# Substitutions in a minibinder directed at FliW

A glycine, with no side chain to shield its backbone, lies exposed in a loop of the flagellar assembly factor FliW from Alphaproteobacteria. An 83-residue minibinder was modelled against this loop and its surroundings, and a script chose substitutions to apply to the best design so far. All structures and changes in binding described here were computed, not measured.

Target sequence: MISHTIKYELRKDPFVTIINQFGEIEINLENQIIFPHGMIGMPDCKHFCLANINVEKFKYFKLLQGVVDTKLSFLTLPILIHNKFIDSSDLEKACNVLGIKVEDVAILLIASTKITDEGKKIVVNARAPIFIDSTAKAAIQYVIPETKYNIQHIID

Starting binder: MEVRFIKDENGKLKAIKVIIFDEDGRVLSVKEHEAKNFKDVKPEEFKFMAVQVAENYGIPDVDESDFEEIKATPSEVVFRLVR

Predicted starting complex, target first:
């Protein structure tokens, strides 16, 4: 179902609708984000768009949606350089290593669920954030060297 | 799934190889990812990195206890997801 709603042809109308478990997702193919090295363990998954999720429970999240492999979607939490998950100094150091200007960076934490003794929790990956260079429209999933950050950081 | 951590001659991470199997145990895919942006991940963190790979592949609720080390040599360390 989802595969027939996406055309990989570039056209005059860059907007494409994908229907998946998050509902109707509109992407703008002219605003692609390229991962030159893919995601960790997935070197060939390079072409994504950010999309809004029109569901109240996910209003603070964005969908990082594959545009070549349309079955590939990542629920992500955008964060500012000053945030409650990762010290800003550690993020600024990562930006310096990656060659991304802090004023040009967008940072996403991949979100998922974890079953705990206290029930099902939403977690974010604070150890391997996605760093987007908004000027280059390119991104990288980078394991920050500070080991105190958790791949499954509980947020609820 | 298996996640293989391939080391260089100095013991540093050179690449991650991800192997996916079908229900009959046949290899369905093999992806090798050169460790340019994660080369400084140390061997004591390899199992944690296997969890990171499983998360990227959409396998839910995975932690380190779900991986078994099945091989460790000077050239590689191999973890297998056992659930």
């Amino acid at each position: 179902m989802i595969s027939h709603t996406i055309k990989y042809e570039l056209r005059k109308d860059p907007f494409v609708t994908i229907i998946n478990q998050f509902g109707e997702i509109e992407i703008n193919l002219e605003n692609q984000i390229i991962f030159p090295h893919g995601m960790i363990g997935m070197p060939d998954c390079k072409h994504f768009c950010l999309a809004n999720i029109n569901v109240e429970k996910f209003k603070y999240f964005k969908l990082l949606q594959g545009v070549v492999d349309t079955k590939l979607s990542f629920l992500t939490l955008p964060i500012l350089i000053h945030n409650k998950f990762i010290d800003s100094s550690d993020l600024e150091k990562a930006c310096n290593v990656l060659g991304i200007k802090v004023e040009d960076v967008a940072i996403l934490l991949i979100a998922s669920t974890k079953i705990t003794d206290e029930g099902k929790k939403i977690v974010v990956n604070a150890r391997a954030p996605i760093f987007i260079d908004s000027t280059a429209k390119a991104a990288i999933q980078y394991v920050i060297p500070e080991t105190k950050y958790n791949i499954q950081h509980i947020i609820d | 799934m298996e996640v293989r951590f391939i080391k260089d001659e100095n013991g540093k991470l050179k690449a991650i190889k991800v192997i996916i199997f079908d229900e009959d145990g046949r290899v369905l895919s093999v992806k090798e990812h050169e460790a340019k942006n994660f080369k400084d991940v140390k061997p004591e963190e390899f199992k944690f990195m296997a969890v990171q790979v499983a998360e990227n592949y959409g396998i839910p609720d995975v932690d380190e206890s779900d991986f078994e080390e099945i091989k460790a040599t000077p050239s590689e360390v191999v973890f297998r997801l056992v659930r």

The glycine is target G41. In the starting model, the binder's second and third strands and its first helix gathered around it. The helix also reached target R127 and I151, and the following binder loop met target I115 and Q152.

## E45L/N56F

Both substitutions replaced polar residues of the binder helix. E45 had formed a salt bridge with target R127, and N56 had hydrogen-bonded to target Q141 and the I40 backbone. The mutant was a far poorer predicted binder and could not be placed with confidence. Neither new side chain can make those polar bonds, although their separate costs were unresolved.

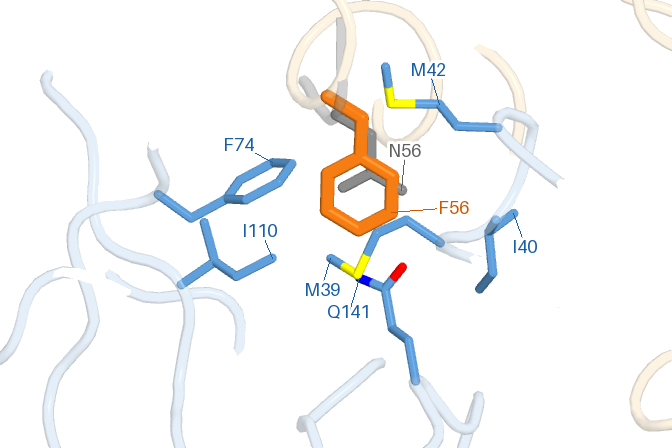
N56F overlaid on the earlier pose near target I40 and Q141, with the old side chain gray, the new one orange and target residues blue. In every panel, a dashed line is a polar contact in that particular model; the text counts only contacts that most of the models share.

## K31E

K31, on the binder's third strand, had formed a salt bridge with target D44. Reversing its charge was predicted to be strongly deleterious, and no reliable complex emerged. Glutamate probably turned an attraction to D44 into repulsion.

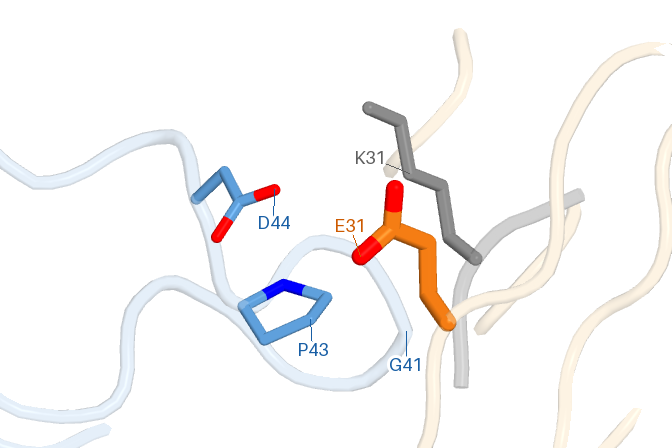
K31E with target G41, P43 and D44.

## E55L

E55, in the binder helix, had only grazed target S112, N125, I151 and Q152. With leucine there, predicted binding was improved. L55 packed against I151 and Q152, suggesting that a nonpolar side chain used this surface better than an unpaired carboxylate. E55L was carried forward.

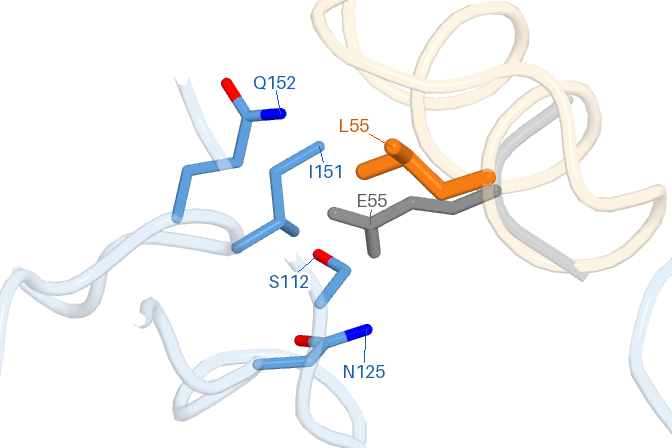
E55L among target S112, N125, I151 and Q152.

## V18L/E32S

V18, on the binder's second strand, had rested against target G41, while E32 on the third had brushed target P43. The mutant was far inferior by the score. S32 remained marginal, and L18 scarcely reached G41. Binder H33 and Y57 also lost their packing on the glycine, and Y57 its hydrogen bond. The longer leucine may have disturbed the fit around G41, though it was not tested alone.

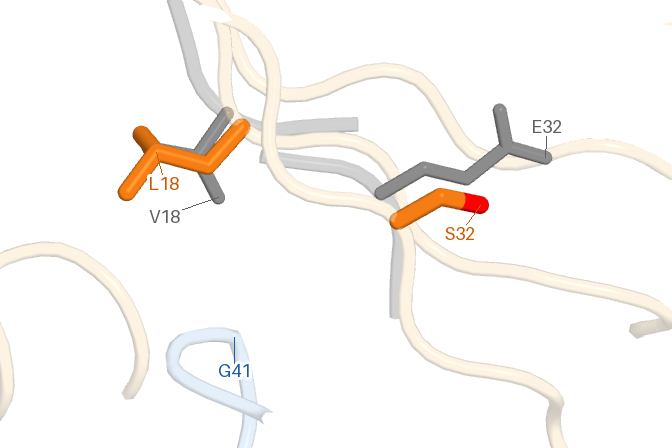
V18L/E32S, shown with target G41.

## V18N/Q52D/V53T

Binder V18 and the helix residue V53 had both packed on target G41, and Q52 on target I151. Predicted binding was greatly reduced, with no dependable pose. All three replacements increased polarity at packing positions, where shedding water may have cost more than new bonds could repay.

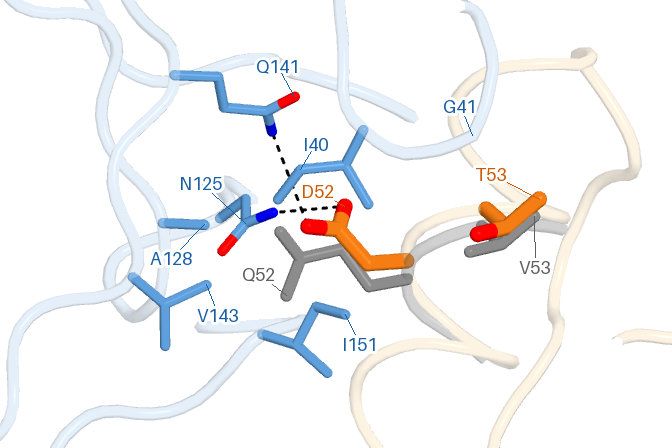
Q52D and V53T near target I40, G41, N125 and I151.

## V18I/V53Y

Here the same two binder valines against target G41 were enlarged. The result was a much poorer predicted binder, whose placement was uncertain. Crowding against the target backbone was a plausible cause, but it could not be assigned to either substitution.

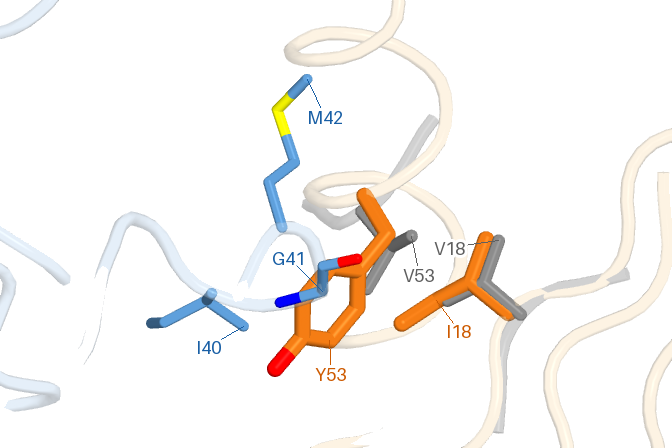
V18I/V53Y superimposed on the earlier pose beside target I40, G41 and M42.

## H33Y

H33, on the binder's third strand, had hydrogen-bonded to the backbone of target H37, M39 and G41 and packed on I40, G41 and P43. Tyrosine was predicted to be roughly neutral and was not retained. Y33 packed against all of these residues without the hydrogen bonds, so broader contact may have offset their loss. Elsewhere, binder V41 lost contact with target V143, and binder Q52 with target I151.

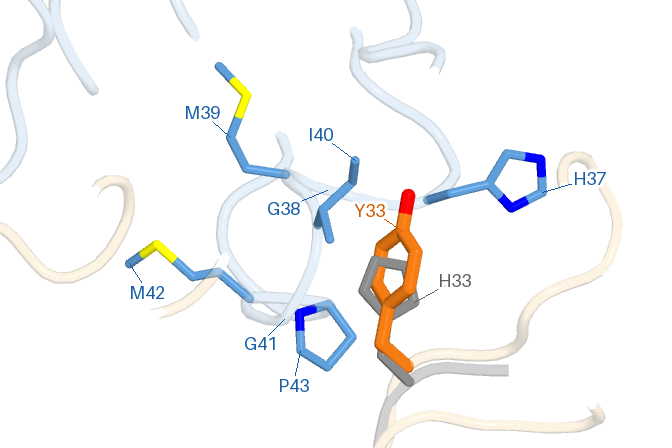
H33Y against the target loop from H37 to P43.

## V53N

This mutant changed only binder V53, which had packed on target G41. It was markedly inferior by the score and yielded no trustworthy pose. Asparagine is close to valine in size, so its polar amide was the likelier problem in this packed position.

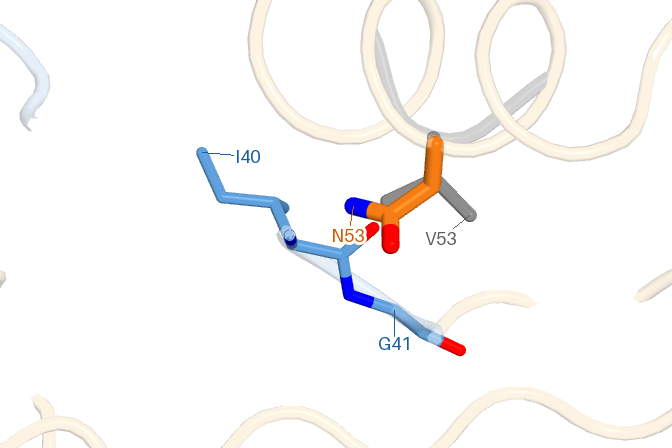
V53N beside target I40 and G41.

## H33F

Phenylalanine was next placed at binder position 33, where histidine had bonded to the backbone of target H37, M39 and G41. Predicted binding was sharply reduced. F33 packed on I40, G41 and P43 but, unlike tyrosine, missed H37 and M39. Binder L55 also lost target Q152, while binder D61 gained target K114. The ring apparently gave up histidine's hydrogen bonds without gaining the reach that a hydroxyl gave tyrosine.

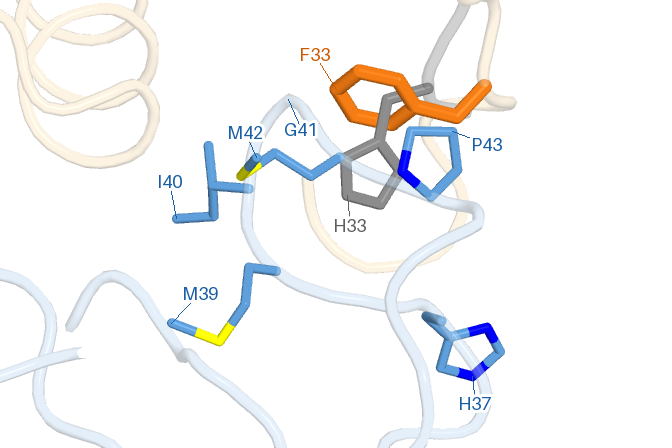
H33F with target H37, M39, I40, G41 and P43.

## E32N/G58Q

Binder E32 had lain at the fringe of target P43, and G58, in the loop after the helix, had made no consistent target contact. The mutant was a better predicted binder. N32 stayed peripheral, whereas Q58 hydrogen-bonded to the backbone of target S73. That new bond was the more evident explanation, although removing the charge at position 32 may have contributed. Both substitutions joined E55L in the best design so far.

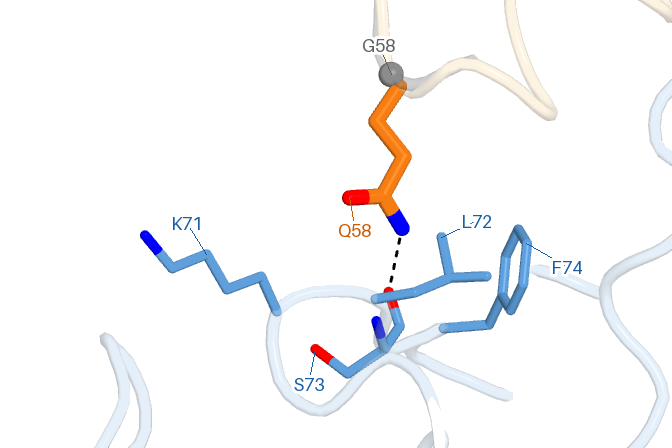
G58Q beside target K71, L72, S73 and F74.

## F38M/N56Q/Q58Y

F38, in a binder loop, had packed on target I40. Binder N56 had bonded to target Q141 and the I40 backbone, and Q58 to the target S73 backbone. The combination was predicted to be highly deleterious, leaving the pose unresolved. Lengthening the amide at 56 could have misaligned its bonds, but the changes at 38 and 58 were also possible causes.

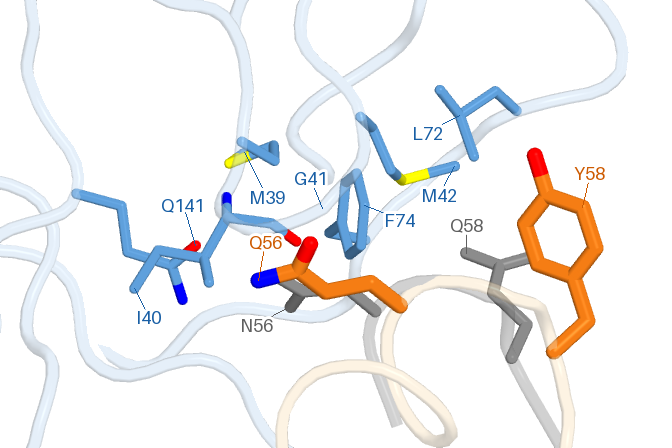
N56Q and Q58Y laid over the earlier pose near target I40, L72, F74 and Q141.

## I16R/N37Y/D61E

I16, on the binder's second strand, had skimmed target I40. In the binder loops, N37 had packed on target I140, and D61 had packed on target I115 and bonded to its backbone. This mutant was inferior by the score. R16 made only glancing contact, Y37 lay against target H37 instead, and E61 kept the backbone bond while packing on K114. Binder H33 lost its bonds to target M39 and G41 and its packing on I40, an indirect disturbance that may explain the decline.

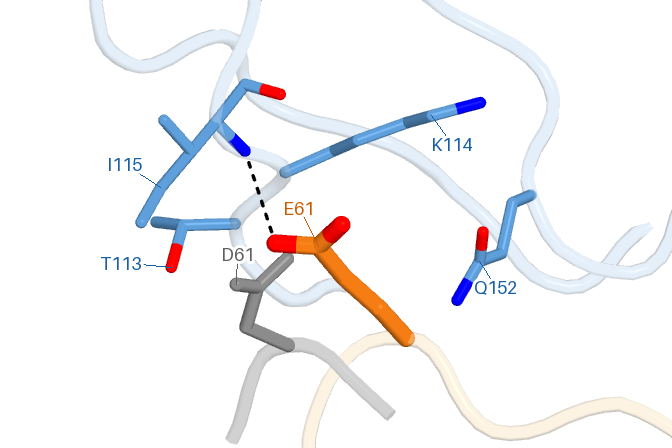
D61E with target T113, K114, I115 and Q152.

## V18N/H33L/Q52Y

Binder V18 had packed on target G41, and H33 had bonded to the backbone of that loop. Binder Q52, in the best design so far, touched target I40 and hydrogen-bonded to N125. Predicted binding was severely reduced, and no convincing arrangement was found. Leucine offered neither histidine's polar atoms nor tyrosine's reach, but the added polarity at 18 or bulk at 52 could also have been responsible.

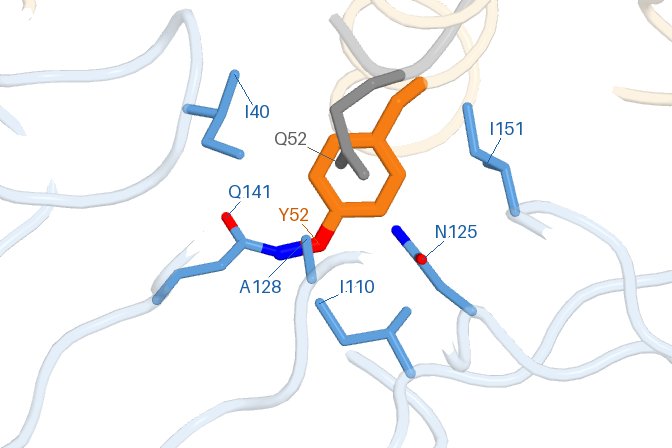
Q52Y among target I40, N125, A128, Q141 and I151.

## H33Y/F48E/Q52L

Binder H33 had bonded to the backbone of the target's glycine loop. In the helix, F48 had packed on target R127 and I151, while Q52 had contacted target I40 and N125. Together, the substitutions were predicted to be beneficial.

Y33 again spread across the loop. E48 formed a salt bridge with R127 while still touching I151, and L52 packed on I40 and I151. Binder F38 gained target V143, and binder M49 lost target I40. Because H33Y alone had been neutral in an earlier background, the gain probably came from matching charge at 48, nonpolar packing at 52, or both. All three were carried forward.

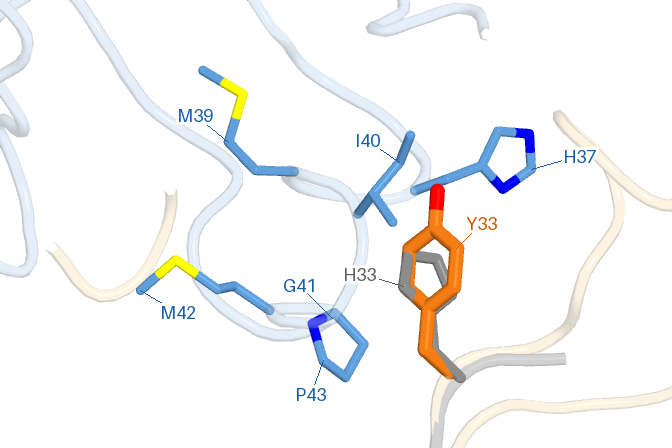
H33Y with target H37, M39, I40, G41, M42 and P43.

## V53F

Binder V53 now made only light contact with target I40 and G41. Phenylalanine in its place gave a far poorer predicted binder. F53 did pack on both residues, and binder L52 gained target A128, but binder V18 lost G41 and binder Y33 lost M39 and I40. The ring seemed to win its contacts by wedging the target loop away from its other partners.

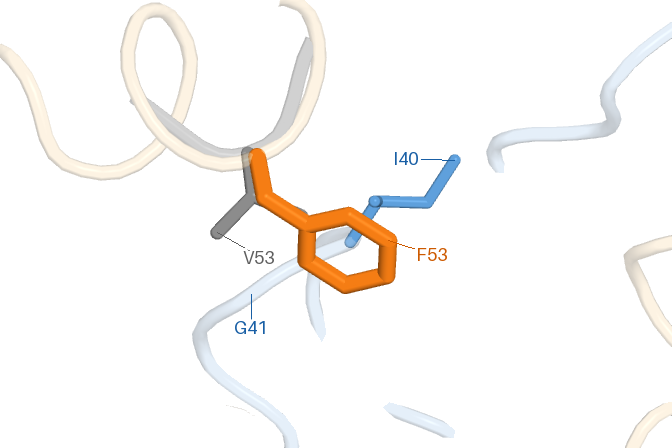
V53F against target I40 and G41.

## F38W/Y57F/D61Q

Binder F38 had packed on target I40 and V143. Y57, in the binder helix, had packed on target G41 and M42 and bonded to the G41 backbone, while binder D61 had engaged target I115. Predicted binding was essentially unchanged, and the mutant was not kept. W38 and F57 preserved the packing, but F57 lacked the hydrogen bond. Q61 retained I115 and added packing on K114 and a bond to the T113 backbone, so gains and losses may have cancelled.

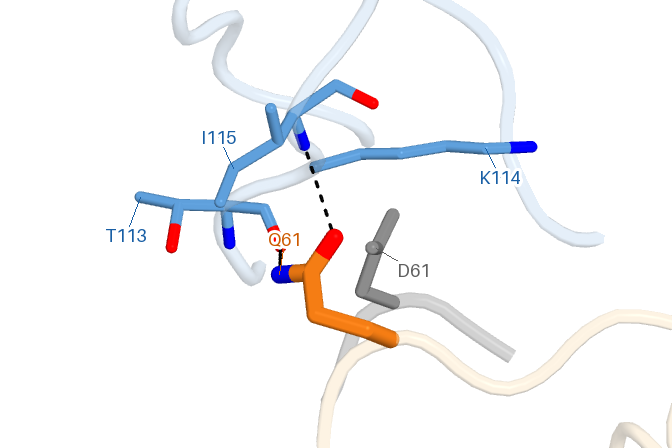
D61Q alongside target T113, K114 and I115.

## L55V

Binder L55 packed on target Q152 in the best design so far. Shortening it to valine was predicted to be about neutral, and leucine was retained. V55 still reached Q152, although binder D63 lost its hydrogen bond to that residue. Nonpolar character appeared to matter more here than exact length.

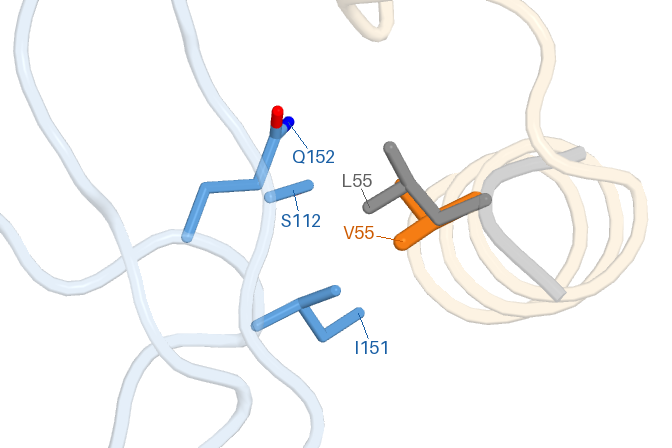
L55V near target S112, I151 and Q152.

## The final design and the preferences of the site

The best design overall carried E32N/H33Y/F48E/Q52L/E55L/G58Q. It was a far better predicted binder than the start, and its interface was modelled with confidence.

Final binder: MEVRFIKDENGKLKAIKVIIFDEDGRVLSVKNYEAKNFKDVKPEEFKEMAVLVALNYQIPDVDESDFEEIKATPSEVVFRLVR

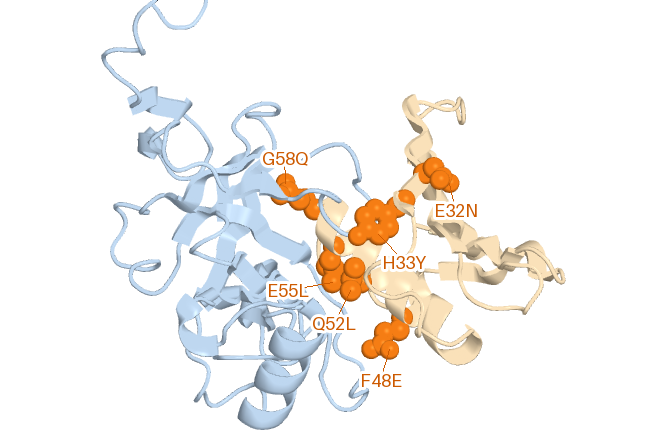
The final complex, with the target pale blue, the binder pale orange and side chains that differ from the start shown as orange spheres.

The predictions favored a close, uncrowded fit around target G41. Valine suited binder position 53, where a polar or a bulky replacement was each strongly deleterious. It was also preferred at 18, although alternatives there were tested only in combination. Position 33 accepted histidine or tyrosine, which both reached target H37 and M39, but not phenylalanine. An aromatic ring at 57 covered target G41 and M42, and another at 38 covered I40 and V143.

Around this centre, the predictions favored matched chemistry: lysine at binder position 31 for target D44, glutamates at 45 and 48 for target R127, leucine at 52 for target I40 and I151, and leucine or valine at 55 for target Q152. Polar side chains at 56, 58 and 61 bonded to the target backbone at I40, S73 and I115, respectively. Of these, only positions 31 and 55 were tested singly. The changes most clearly disfavored were a negative charge facing D44, loss of contact with H37 and M39, and added bulk or polarity against the glycine.